# Reading a minibinder interface on a bacterial dehydratase

A tryptophan sits on an accessible strand of hydroxymyristoyl-ACP dehydratase from Gammaproteobacteria, beside a short helix and a proline-rich loop. This surface is the target of a 93-residue minibinder. All structures and outcomes here are computed, not measured, so every judgment of binding is a prediction.

Target sequence: MNPVDVICRIPADHPALPGHFPDNPVVPGVVLLELVQRQARVLAGFRDGPTRWQRIKFLRPVRPEQPIRLHIEGAADQFSFTIRTEDGEAVARGQCRHGPLA

Starting binder: SRFVGMLDIDIEGVESEEEAWIELFLFLYPLPVPQPPKTLEEAIKMLEEIKESPEAMKMKREILGVPFDRLDAKVYQDKDGNWKGQVIFYKNN

Predicted complex (target, then binder):
């Protein structure tokens, strides 16, 4: 499977963004993971179904409209991802897989 | 209820259980909030408000693109003292 490597951003009017962080507008972590999952499904063929997200780490906040680089690699039933700033600094990483495994 | 998803999160930059819950709350809260919680009690109230709110359910309650009716959450320290968050999502049958 070829890896996914794309530039993305979360629009400032995204309905899930906190409406009241004027001093520190940041994108919630679940919004970043939803972006990852959507790109994995659309571009890498990741299947629907119950998922387990593991070893998730958020290293740096992301602002609305901030460009980020998303890298995804793996298979249809499991993948790893990283998110970086345009300057290459780590924002987030983790793994996602299907199944009800313990 | 049936399992529909799980998150296991490394929580960074915190030194107490209260701080870990606040970080987990900020990670999970899918709706705009006027102000982030400052205490564990506030964070729990806001999470319970999501579970009970009809407005939050009018568009199928989702996290990570997965509809759910209920979640269970906890924070804990691993053997090295690092804070972790775990969330399990369930859908009613």
């Amino acid at each position: 499977m070829n890896p996914v490597d794309v530039i993305c951003r979360i629009p400032a009017d995204h309905p899930a963004l906190p409406g009241h962080f004027p001093d520190n507008p940041v994108v919630p972590g679940v919004v970043l993971l939803e972006l990852v999952q959507r790109q994995a499904r659309v571009l890498a063929g990741f299947r629907d179904g119950p998922t387990r997200w593991q070893r998730i780490k958020f290293l740096r906040p992301v602002r609305p409209e901030q460009p980020i680089r998303l890298h995804i690699e793996g298979a249809a039933d499991q993948f790893s991802f990283t998110i970086r700033t345009e300057d290459g600094e780590a924002v987030a990483r983790g793994q996602c897989r299907h199944g009800p495994l313990a | 209820s049936r399992f529909v998803g799980m998150l296991d999160i490394d929580i960074e930059g915190v030194e107490s259980e209260e701080e870990a819950w606040i970080e987990l709350f900020l990670f999970l809260y899918p709706l705009p909030v006027p102000q982030p919680p400052k205490t564990l009690e506030e964070a729990i109230k806001m999470l319970e408000e999501i579970k009970e709110s009809p407005e939050a359910m009018k568009m199928k309650r989702e996290i990570l693109g997965v509809p759910f009716d209920r979640l269970d959450a906890k924070v804990y320290q691993d053997k090295d003292g690092n804070w972790k968050g775990q969330v399990i999502f369930y859908k009613n049958n």

At the start, the binder's first strand pairs with the target backbone from T51 to I56, and binder L7 rests against the tryptophan, W53. Binder F27, I63 and L64 meet the target helix around V30, while binder P32 and P36 touch the target loop at P18 and F21.

## Design 1

Does D to P at position 8 strengthen or weaken the complex?

Result: It weakens the predicted complex. Binder D8, in the first strand, forms backbone hydrogen bonds with target W53, R55 and I56. Proline keeps no lasting contact, and the binder docks differently. Its ring and missing amide hydrogen probably disrupt strand pairing.

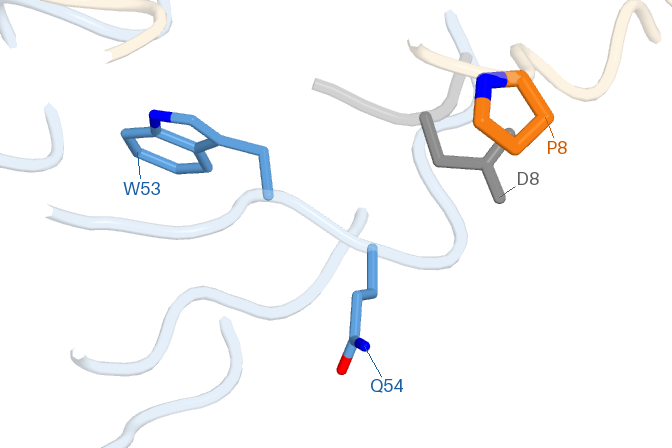
D to P at position 8, with the old side chain gray, the new one orange, and target W53 and Q54 blue. Here and below, any dashes link polar atoms that lie close in one sampled model; the text counts only contacts that most of the models share.

## Design 2

Does F to V at position 3 compromise recognition of the target?

Result: No, predicted recognition is about the same. Binder F3, early in the first strand, lies against target P50, R52 and P100, whereas valine meets L101. A smaller hydrophobic group seems adequate, but the mutation is not carried forward.

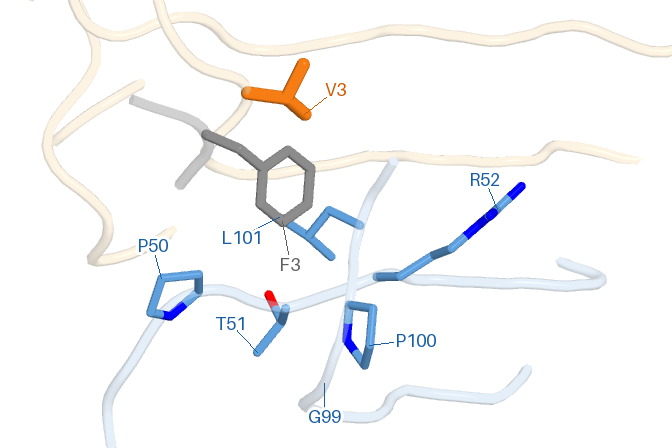
F to V at position 3, near target P50, R52, P100 and L101.

## Design 3

Would F to H at position 3, with D to L at position 8, be a gain or a loss for binding?

Result: A predicted loss. Histidine gives up the phenylalanine's contacts and only grazes target L101 and A102. Leucine keeps the backbone bonds and adds contact with target Q54. The binder shifts, and neither mutation can be blamed alone.

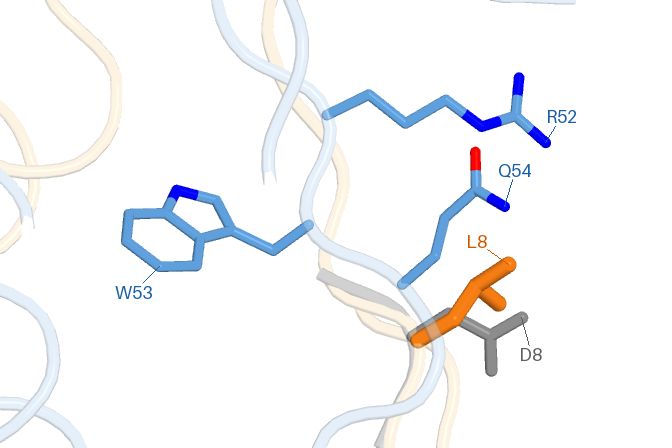
D to L at position 8, beside target R52, W53 and Q54.

## Design 4

What is the verdict on L to Y at position 64?

Result: Detrimental, by prediction. Binder L64, in the third helix, touches target V30 and L33, and its backbone bonds to E34. Tyrosine may be too bulky, but this variant cannot be placed reliably, so its contacts offer no explanation.

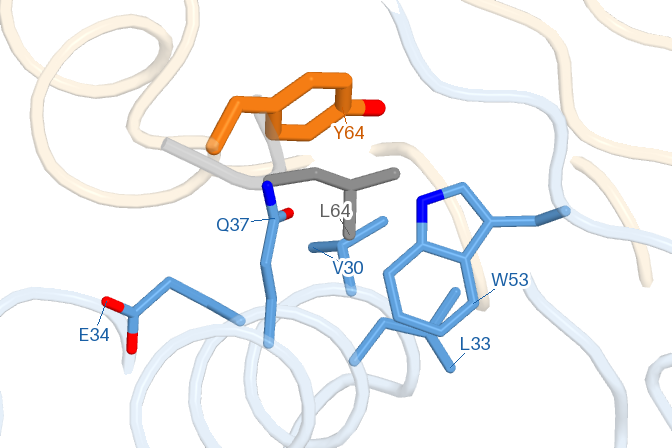
L to Y at position 64, with target V30, L33, E34 and W53.

## Design 5

Is there any binding penalty from K to L at position 60?

Result: None; it is a large predicted bonus. Binder K60, in the third helix, has no stable target contact, while leucine brushes V30. Elsewhere, binder F27 gains a backbone bond with target G29, M59 reaches target A16, and F3 reaches target L101.

Leucine's light touch hardly explains so large a gain. Removing a charge beside a hydrophobic patch may help the surrounding interface settle. This becomes the best design so far.

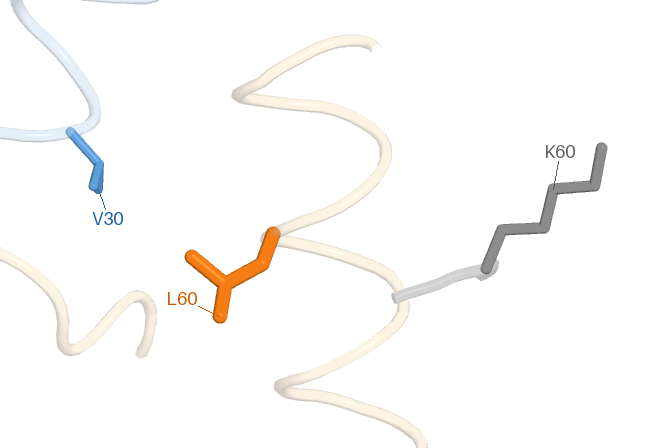
K to L at position 60, near target V30, with the old binder laid onto the new pose.

## Design 6

Does the variant with L to W at position 31 and M to L at position 59 enhance binding?

Result: No, it greatly reduces predicted binding. Binder loop residue 31 goes from no regular contact to skimming target A16, P18 and H20. Helical residue 59 leaves target P15 and A16 for V30, V31 and E34, and binder F3 loses its packing. Either mutation could be responsible.

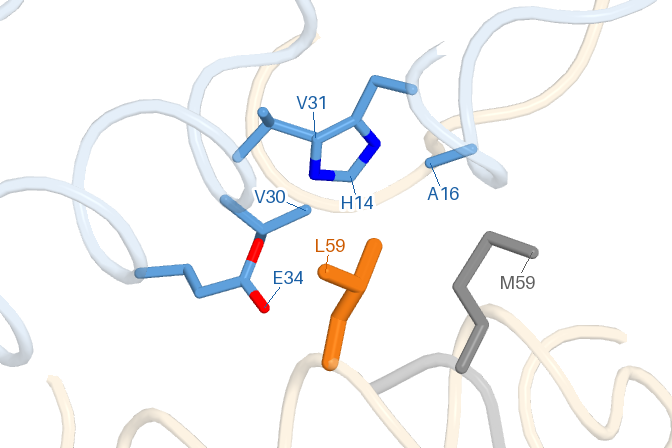
M to L at position 59, overlaid near target A16, V30, V31 and E34.

## Design 7

Does F to Q at position 3 strengthen or weaken the complex?

Result: It weakens the modelled complex. Binder F3 now contacts target P50, R52 and L101, while glutamine scarcely reaches L101. Since valine is tolerated in the starting binder, hydrophobic character may matter more here than the ring.

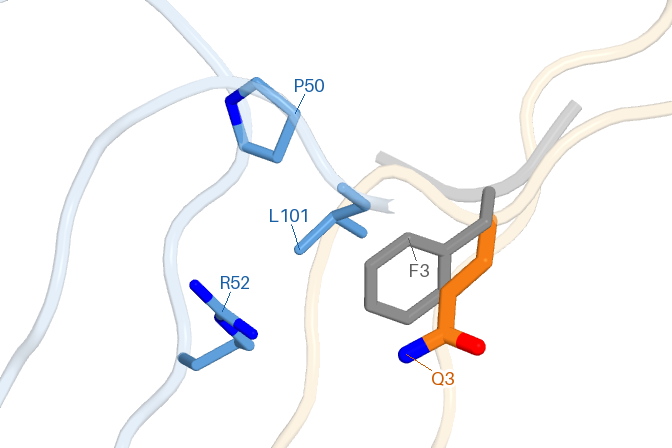
F to Q at position 3, beside target P50, R52 and L101.

## Design 8

Does L to A at position 64 compromise recognition?

Result: Yes, predicted recognition is compromised. In the best design so far, binder L64 lightly touches target V30 and Q37. Alanine instead bonds through its backbone to target T51, while binder V4 loses its own T51 bond. The new contact may come at the expense of strand pairing.

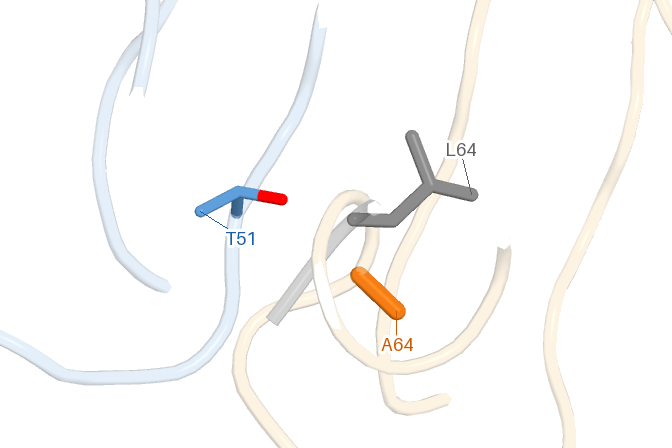
L to A at position 64, overlaid near target T51.

## Design 9

Would E to I at position 12 be a gain or a loss for binding?

Result: Neither one, by prediction. Binder E12, in a loop, forms a salt bridge with target K57. Isoleucine lies against K57 and L59 instead, and binder D10 loses its bridge to target R93. Packing may offset the lost charge pairs. E12 stays.

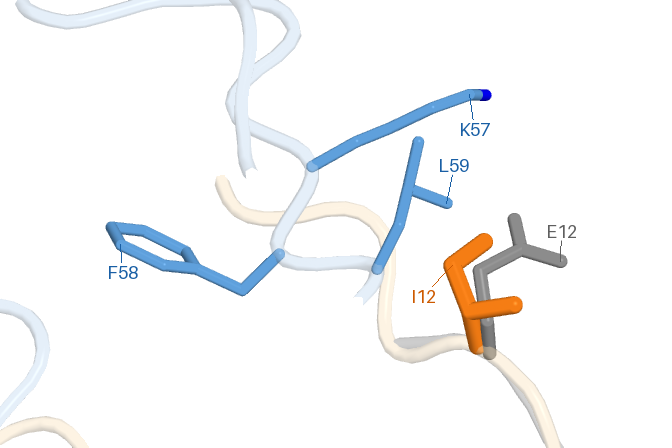
E to I at position 12, beside target K57, F58 and L59.

## Design 10

What is the verdict on P to E at position 32 with L to F at position 60?

Result: Detrimental to predicted binding. Glutamate keeps the binder loop's contact with target P18 and adds F21, P22 and P25, while phenylalanine presses more fully on V30. However, binder F3 loses target P50, and V4 loses its bond to target T51. These losses may outweigh the additions, though the mutations' effects cannot be separated.

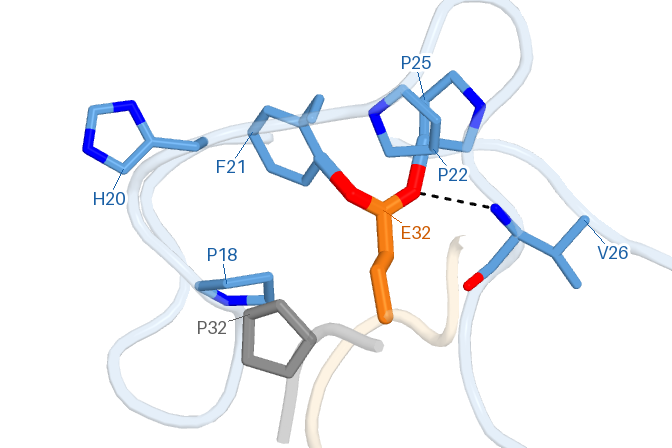
P to E at position 32, overlaid near target P18, F21, P22 and P25.

## Design 11

Is there any binding penalty from D to Y at position 8?

Result: Yes, a predicted penalty. Tyrosine preserves the backbone bonds and adds contact with target Q54, but binder F3 loses target P50 and R52. Backbone pairing alone seems insufficient; aspartate's charge may suit the nearby target arginines.

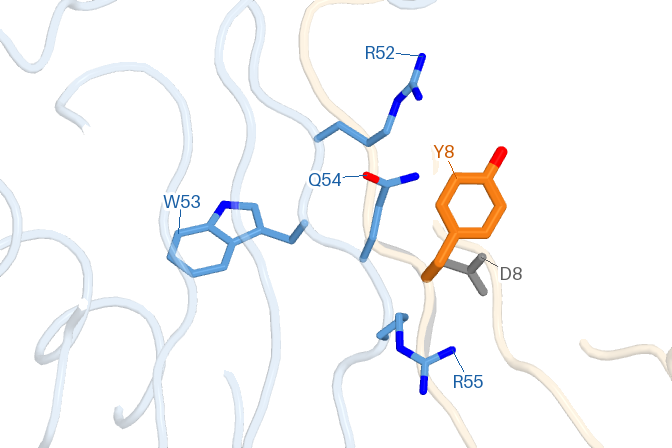
D to Y at position 8, along target R52, W53, Q54 and R55.

## Design 12

Does the variant with I to R at position 9 and L to M at position 64 enhance binding?

Result: No, predicted binding falls sharply. Arginine keeps the binder strand's contact with target I56 and adds F58, placing a charge among hydrophobic groups. Methionine trades target V30 and Q37 for T51 and W53, and binder V4 loses its T51 bond. Either change could be costly.

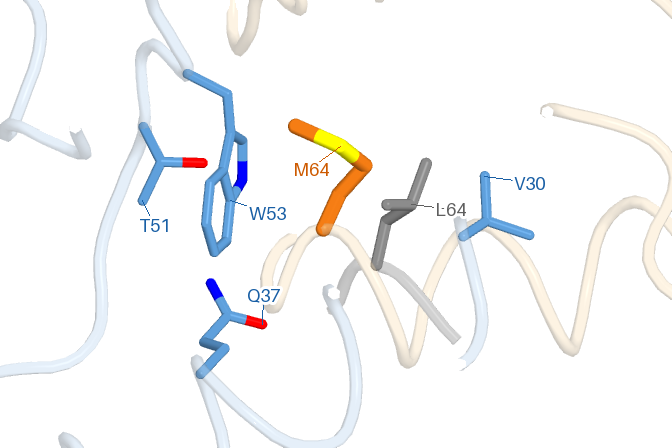
L to M at position 64, with target V30, Q37, T51 and W53.

## Design 13

Does L to G at position 28 strengthen or weaken the complex?

Result: It greatly weakens the predicted complex. Binder L28 only grazes target V30, and glycine only grazes F58, so direct contacts explain little. Glycine may loosen the binder's first helix, with effects reaching the strand, where F3 and V4 lose contacts.

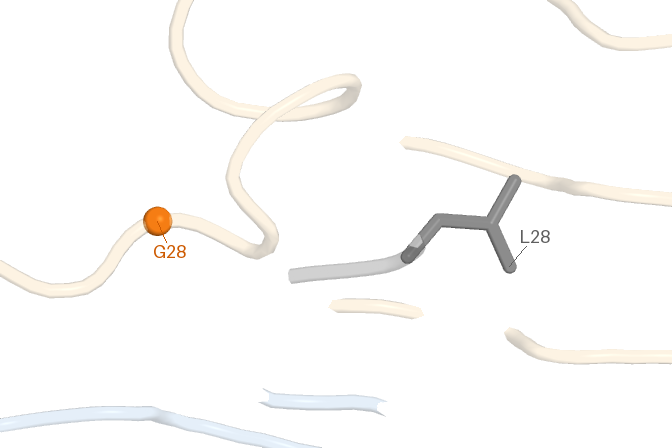
L to G at position 28, with the old binder laid onto the new pose.

## Design 14

Does Y to N at position 29 compromise recognition?

Result: No, predicted recognition improves. Binder Y29, just after the first helix, makes faint contact with target P28. Asparagine instead hydrogen-bonds to target H20, including through its backbone. A small polar residue seems to suit this loop, and the mutation joins L60 in the best design so far.

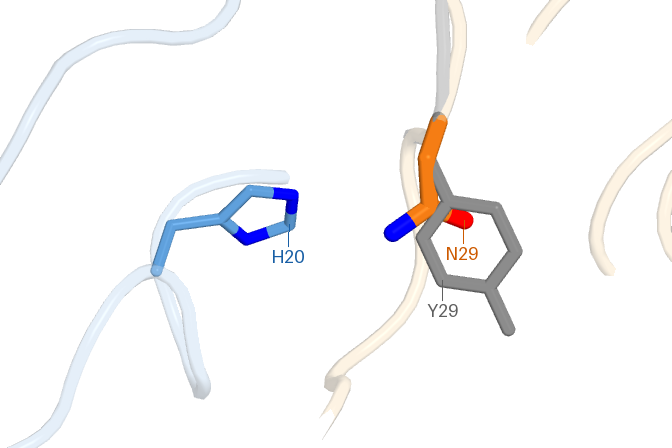
Y to N at position 29, beside target H20.

## Design 15

Would D to G at position 8 be a gain or a loss for binding?

Result: A large predicted loss. Glycine retains the backbone bond to target W53 but loses R55 and I56, and binder V4 and M6 both release target T51. Its flexibility probably frays the paired strand.

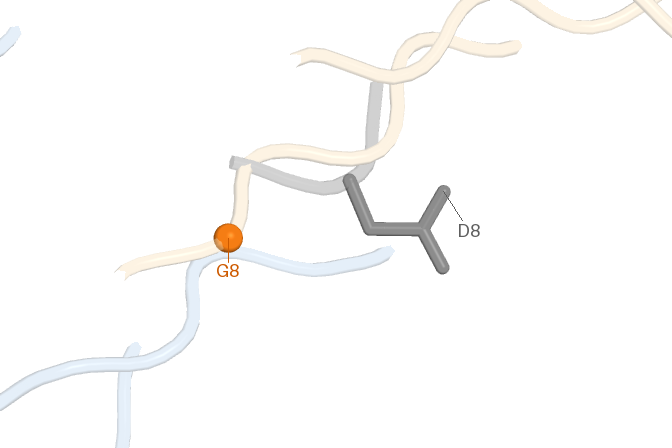
D to G at position 8, with the old binder laid onto the new pose.

## Design 16

What is the verdict on L to I at position 7 with V to I at position 66?

Result: Beneficial for predicted binding. Binder residue 7 keeps target W53 and adds L33, while loop residue 66 touches target T51 as before. Binder L64 gains packing against target V30, and D10 swaps a salt bridge from target R93 to K57. Isoleucine's branched shape favors strands, which may help at position 7, but the credit belongs to the pair. Both are kept.

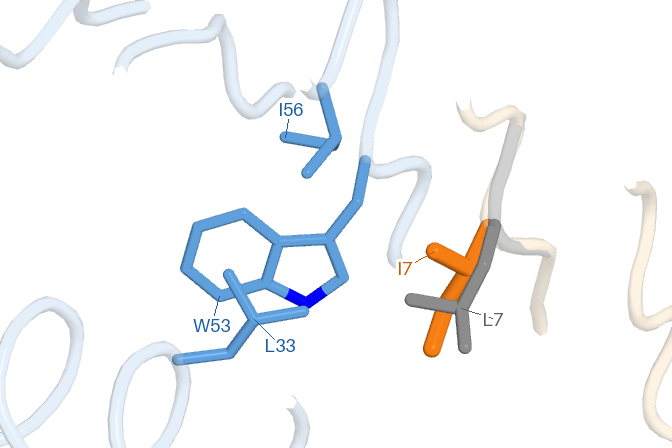
L to I at position 7, with target L33, W53 and I56.

## What the target wants

Design 16 is the best overall, with far better predicted binding than the start. It carries L to I at position 7, Y to N at 29, K to L at 60 and V to I at 66.

Final binder: SRFVGMIDIDIEGVESEEEAWIELFLFLNPLPVPQPPKTLEEAIKMLEEIKESPEAMKMLREILGIPFDRLDAKVYQDKDGNWKGQVIFYKNN

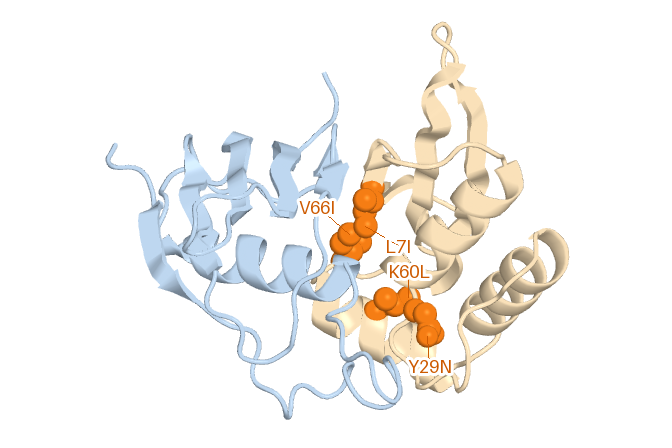
The final complex, with the target pale blue, the binder pale orange and side chains that differ from the start as orange spheres.

The predictions favor a binder strand that pairs with target T51 through I56, using the backbones of V4, M6, D8 and D10. They prefer aspartate at position 8 and a hydrophobic group at 3, with I7 and I9 covering target W53 and I56. The salt bridge from binder E12 appears replaceable.

Around target V30, they favor a hydrophobic surface of binder F27, L60, I63 and L64. At the target loop, they favor a small polar N29 for target H20, with binder M59 against target P15 and A16, and binder P32 against target P18.

They disfavor proline, glycine or tyrosine at binder position 8, glutamine at 3, glycine at 28, lysine at 60, and alanine or tyrosine at 64. Added contacts tend not to pay when the start of the binder's strand loses its hold.